# Mutating a nanobody against ribosome-binding factor A

The target was ribosome-binding factor A from Spirochaetales: MGNFRLQKVEHQITQIVSELILKGEIKDHRVNSMLSISAVEVSRDLAYARIHISAFLKDRELGEAVEGLNSAAGFIQRQLGKRMRTRNTPKLTFVRDDGISKGFEVTQKLKELNVQQQEPGEDDPSGSDSHT

The starting nanobody, numbered sequentially along its chain, was: QVQLQESGGGLVQAGGSLRLSCAASGRGVEILTMAWFRQTPGKEREFVAAINRVLGDTLYADSVKGRLTISRGNAKNTVSLQMNVLKPDDTAVYYCAASALEGPGTPDYWGQGTQVTVSS

Structure prediction before any mutation:
Amino acid sequence: MGNFRLQKVEHQITQIVSELILKGEIKDHRVNSMLSISAVEVSRDLAYARIHISAFLKDRELGEAVEGLNSAAGFIQRQLGKRMRTRNTPKLTFVRDDGISKGFEVTQKLKELNVQQQEPGEDDPSGSDSHT
Amino acid sequence: QVQLQESGGGLVQAGGSLRLSCAASGRGVEILTMAWFRQTPGKEREFVAAINRVLGDTLYADSVKGRLTISRGNAKNTVSLQMNVLKPDDTAVYYCAASALEGPGTPDYWGQGTQVTVSS
């Protein structure tokens, strides 16, 4: 998939999720209308998206808001699927943005390293993945 | 790109009132949320109030509830901060801030600040 197509999907996710937040459609009490999306990272296969959340009050309440968004991730994913034209809607994970929209590339590297650490269980005996 | 311009700062006696305004200008960017922060020398910048420009919802720091009121201004992308019963502790540089849908983080934009000085 080309880089421009990933950026288009990231933009759509930003728009749709931002509208849900702004209109108060997420029914978790920790989620308020003052939250903002500072970055969206979508995997190349469109299976996974990480959404960075910022707020004016960057303390425990932001952490709780991120937890609330993750608790509603299934609902948000369903709403995303209704409004996007893709066949697959990525699974959503919300993370705290601690004041800067830095290191989209750095965050992507960390995600890739985590995936490779989990890969050894594919043909190997140990690990939670071997229990499927 | 968005530019923010504060106005209305100045010197006022304790117990008095002051009204700050902030206007956002720029093309191609929809401002979703506007806010006020303040900073005194030697301290970290402190959140004061924010308003969602779509729903009109507001958020206040506990330290200012009941005395300061943020509201939408008459012009597009404008907000006001009405400051009543001012105390010397309210002395600070007040910054306007804004968040846009596709901006680089939140707050995405900052004004240069306006000085508010409350004398006893």

Every structure and every verdict on binding came from prediction, not measurement.

## L to E at position 32

This CDR1 variant ranked far below the starting design. The binder's L32 had rested against target L22, and with glutamate there, no reliable complex emerged. A charged group was probably a poor partner for that leucine.

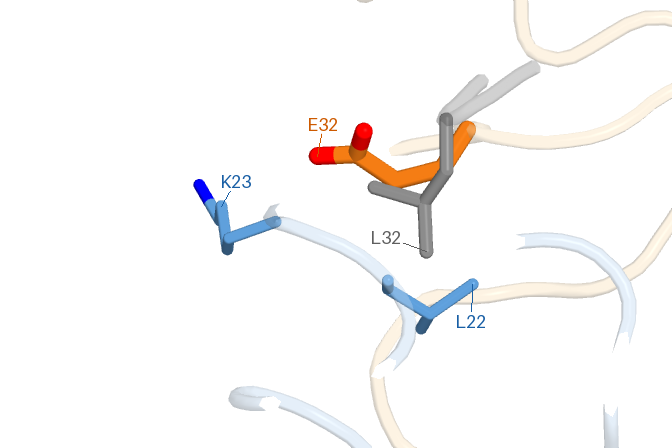
L to E at position 32, with the old side chain in gray, the new in orange and target L22 and K23 in blue. These views use one predicted model apiece and draw its polar contacts as dashes; the text follows the consensus of the predictions, so the two can differ.

## T to F at position 33, D to I at 57, P to I at 104

Together, these mutations were predicted to be very harmful. Binder T33 had touched target F56, and binder D57 had hydrogen-bonded to target S33, while P104 had no steady partner. Isoleucine could not supply that side-chain bond, but without a dependable pose the cause stayed open.

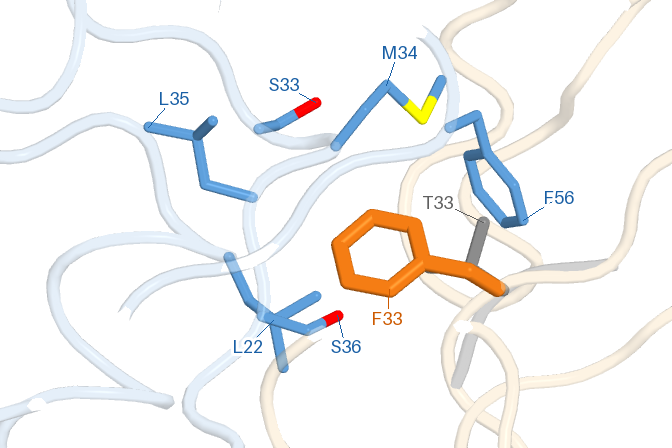
T to F at position 33, overlaid on the earlier pose near target M34 and F56.

## T to S at position 33, L to V at 59, S to G at 99

This variant scored far below the start and could not be placed with confidence. Binder T33 and L59 had lain against target F56 and M34, respectively, while S99 grazed the surface. Trimming all three may have removed too much packing.

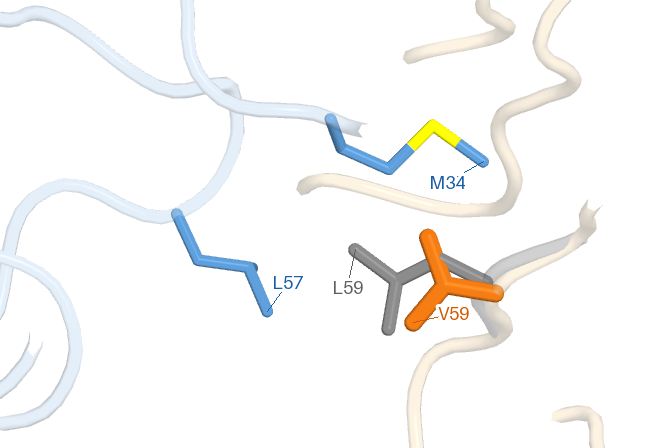
L to V at position 59, overlaid on the earlier pose beside target M34 and L57.

## L to F at position 55

Phenylalanine here was predicted to destabilize the complex severely. In CDR2, L55 had fitted against target L22 and K23. The new pose was uncertain, but a rigid ring perhaps fitted badly where a branched chain had sat.

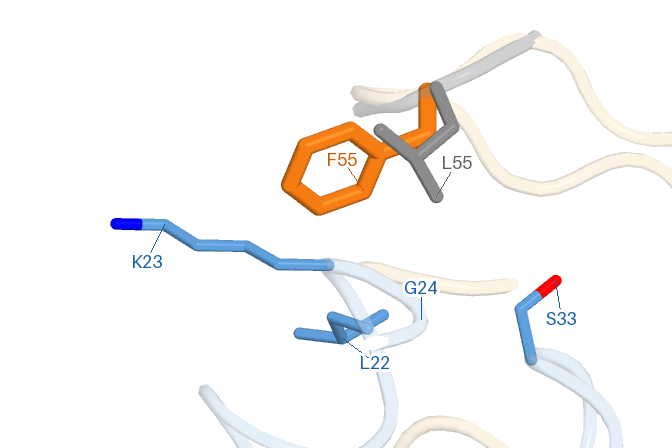
L to F at position 55, overlaid on the earlier pose by target L22 and K23.

## L to M at position 32, A to F at 35, N to F at 52

The combination came out far behind, with no trustworthy pose. Binder N52 had hydrogen-bonded to both the side chain and backbone of target S33, which a phenyl ring could not do. Binder L32 and A35 had touched target L22 and F56, respectively, so altered packing or crowding may also have contributed.

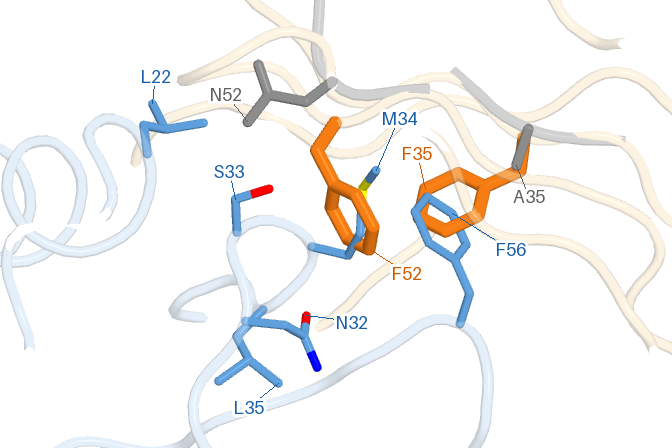
N to F at position 52 and A to F at 35, overlaid on the earlier pose near target S33, M34 and F56.

## D to Y at position 108

This CDR3 variant ranked higher than the start and became the best design so far. The aspartate had lacked a steady partner, whereas tyrosine packed against target S36, F56 and I100. An aromatic ring plausibly suited this largely hydrophobic patch better than a charge did.

The pose also moved. Among other changes, binder T106 traded its hydrogen bond to target S36 for bonds to the backbone of target I37.

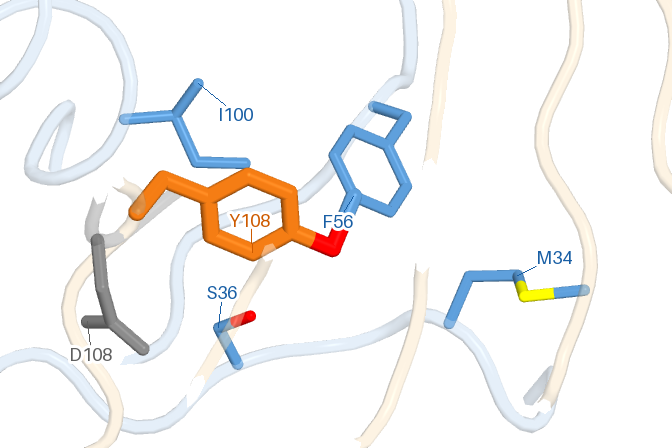
D to Y at position 108, with the old binder overlaid on the new pose near target S36, F56 and I100.

## L to G at position 101

Glycine scored far below the Y108 design and left the pose unresolved. Binder L101 had leaned on target Q15. Removing its side chain probably cost that packing and may have loosened CDR3.

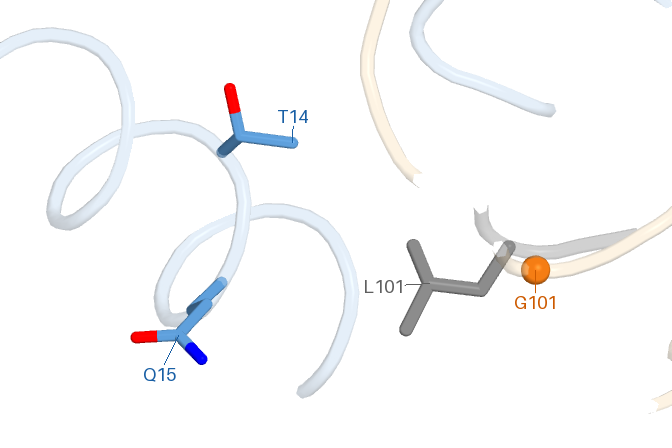
L to G at position 101, beside target T14 and Q15.

## A to Y at position 35, L to W at 55, P to T at 104

These mutations were predicted to do substantial harm, and no convincing complex formed. Binder A35 had met target F56, binder L55 had met target K23, and P104 had only skimmed the surface. The two large rings may have overfilled their sites, though neither was tested alone.

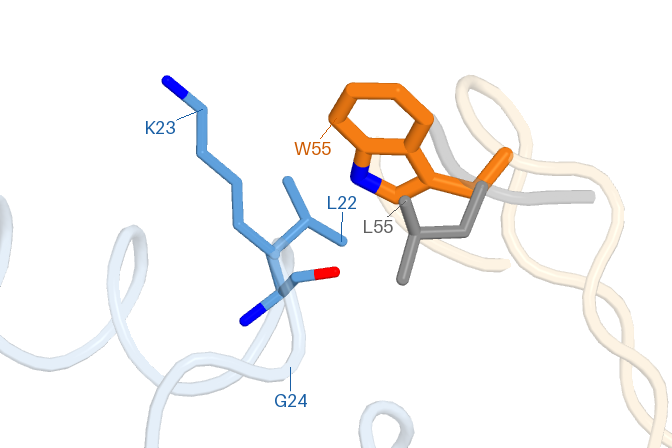
L to W at position 55, overlaid on the earlier pose by target L22, K23 and G24.

## G to N at position 105

Asparagine was predicted to be harmless, ranking about level with the best design so far, and was not kept. The glycine had brushed target T14 and I37, while asparagine packed against target S38. A new contact, then, did not guarantee a gain.

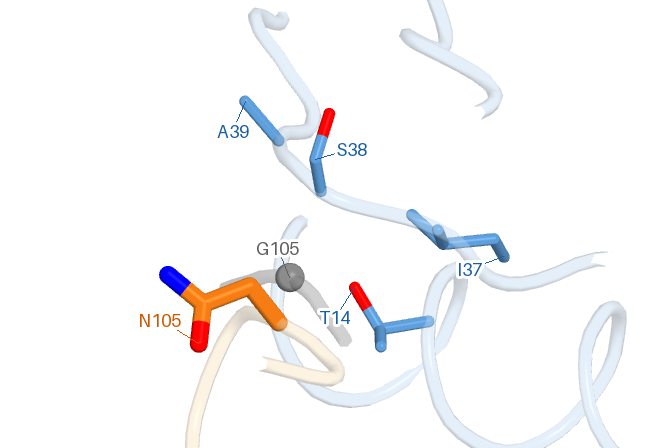
G to N at position 105, near target T14, I37 and S38.

## L to G at position 32, V to N at 54, P to V at 104

This variant fell far behind in the prediction, without a settled pose. Binder L32 and V54 had both touched target L22, so the loss may have reflected stripping two hydrophobic partners from one leucine. Any effect of replacing the lightly engaged P104 could not be separated out.

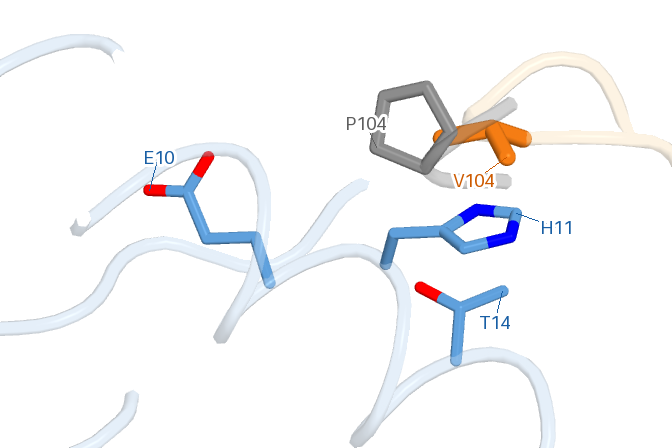
P to V at position 104, overlaid on the earlier pose near target E10, H11 and T14.

## R to M at position 53, G to I at 103, P to A at 104

The trio scored above the best design so far, and all three were carried forward. Binder I103 kept glycine's backbone hydrogen bond to target H11, added another, and packed against that histidine. Position 53 still had no steady contact, and position 104 remained peripheral. Elsewhere, the backbone of binder E102 bonded to target H11, while binder V54 left target L22. The contacts pointed toward I103, although this variant could not assign the credit.

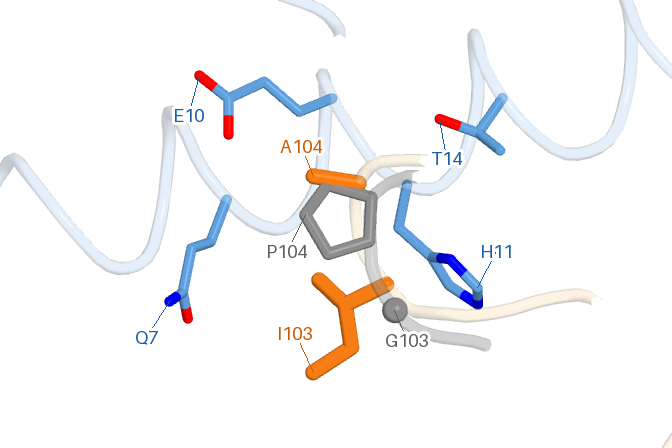
P to A at position 104 and G to I at 103, near target E10, H11 and T14.

## E to R at position 30, S to A at 99, P to K at 107

This set came out far ahead in the prediction and became the best design so far. Binder E30 and S99 had lacked steady partners. Now R30 formed a salt bridge with target E19, and A99 packed against target F56. Binder K107 made no lasting contact, where proline had grazed target I37.

As the pose shifted, binder V54, A97 and L101 gained packing, while binder T33, A50 and L59 each lost a contact. Charge complementarity and a snugger fit around target F56 were both plausible contributors.

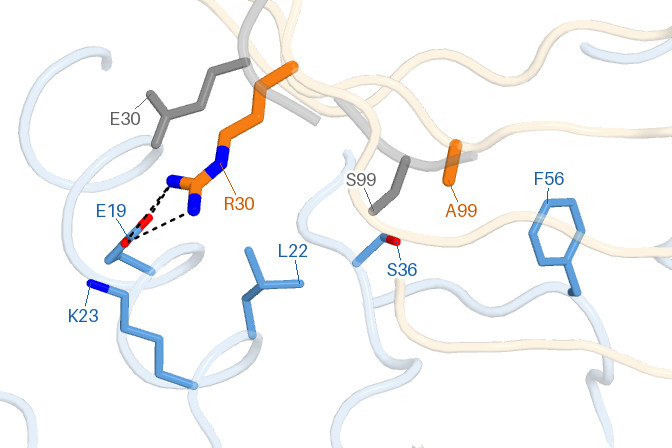
E to R at position 30 and S to A at 99, with target E19 and F56.

## L to N at position 32, A to V at 98, L to V at 101

Against that new design, this variant ranked far lower. Binder position 32 lost target L22, and position 101 lost target Q15 and S18, while position 98 still only brushed target F56. The pose moved, and binder R30 lost its salt bridge. Asparagine was perhaps too polar, and valine too short, to stand in for the leucines along this target helix.

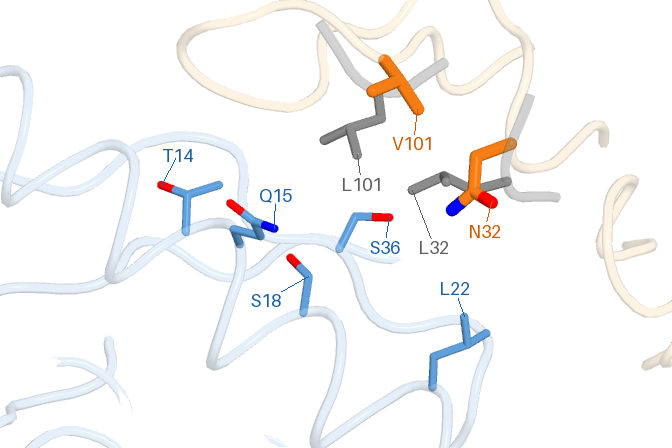
L to V at position 101 and L to N at 32, with target Q15, S18 and L22.

## I to G at position 103

Restoring glycine was predicted to destabilize the complex greatly. Binder I103 had packed on target H11 and, by this stage, made a backbone hydrogen bond to target Q15. Glycine offered only a backbone bond to H11, and in the shifted pose binder L101 lost target Q15 and S18. This single mutation isolated the value of isoleucine, which seemed to help seat the surrounding loop.

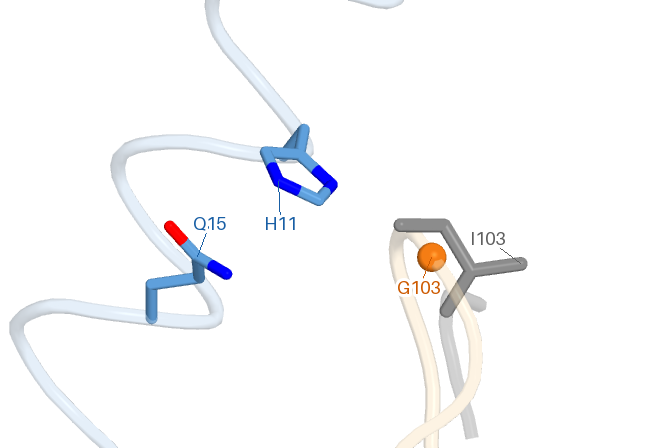
I to G at position 103, beside target H11 and Q15.

## I to P at position 51, L to F at 55, Y to F at 108

The variant scored far below the best design so far and yielded no credible pose. Binder Y108 had been hydrogen-bonding to target S36 and S54, and phenylalanine lacked its hydroxyl. Replacing binder L55, which touched target K23, with phenylalanine had already fared badly alone. Binder I51 had scarcely met target M34, but proline there might have distorted the backbone.

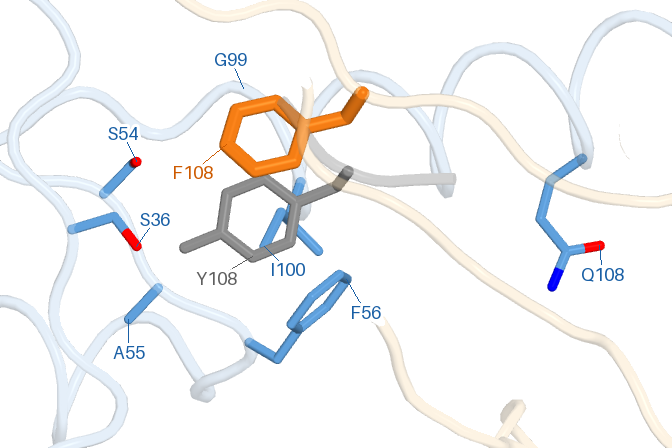
Y to F at position 108, near target S36, S54 and F56.

## T to I at position 33, A to R at 97, Y to F at 108

These mutations ranked lower and were not kept. Binder I33 added target F56 to its contact with M34, and binder R97 gained a hydrogen bond to the F56 backbone. Binder F108 still packed but lost tyrosine's bonds to target S36 and S54. The pose shifted, separating binder F37 from target F56 and binder N52 from target M34. Those losses may have outweighed the gains.

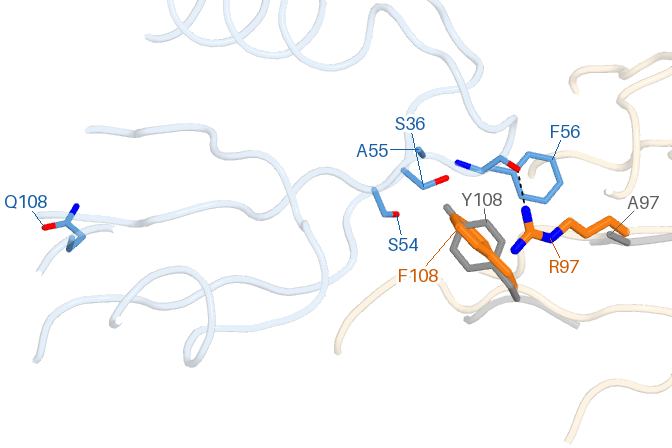
Y to F at position 108 and A to R at 97, near target S36, S54 and F56.

## What the predictions favored

The best design overall ranked far above the start and had a confidently predicted interface. It carried E to R at position 30, R to M at 53, S to A at 99, G to I at 103, P to A at 104, P to K at 107 and D to Y at 108.

Its sequence was: QVQLQESGGGLVQAGGSLRLSCAASGRGVRILTMAWFRQTPGKEREFVAAINMVLGDTLYADSVKGRLTISRGNAKNTVSLQMNVLKPDDTAVYYCAAAALEIAGTKYYWGQGTQVTVSS

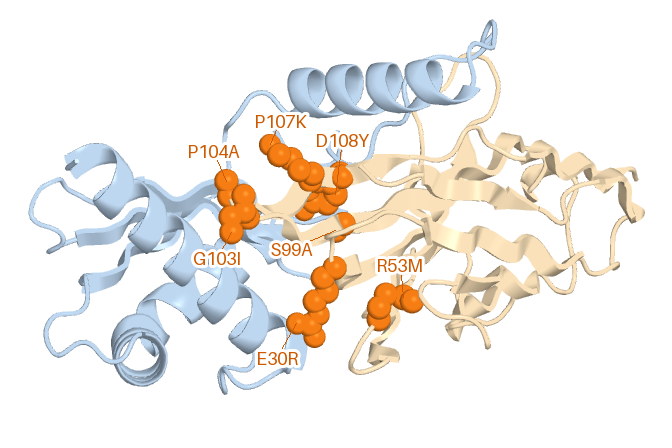
The final complex, with the target in pale blue, the binder in pale orange and the mutated side chains as orange spheres.

Along the target helix from H11 to K23, the predictions favored aliphatic binder side chains: L32, L55, L101 and I103, each supported by a single mutation. A positive charge at binder position 30, facing target E19, also looked useful, though it was never tested alone.

Around target F56, they favored tyrosine at binder position 108, offering both a ring and a hydroxyl, alongside binder F37 and small alanines at 35, 97 and 99. Binder N52 and D57 supplied hydrogen bonds to target S33, as binder T106 did to the backbone of target I37.

The predictions disfavored a negative charge at binder position 32, an aromatic ring at 55, and glycine at 101 or 103. Bulky rings at 35 and loss of the hydroxyl at 108 also looked risky, although that evidence came only from combined mutations.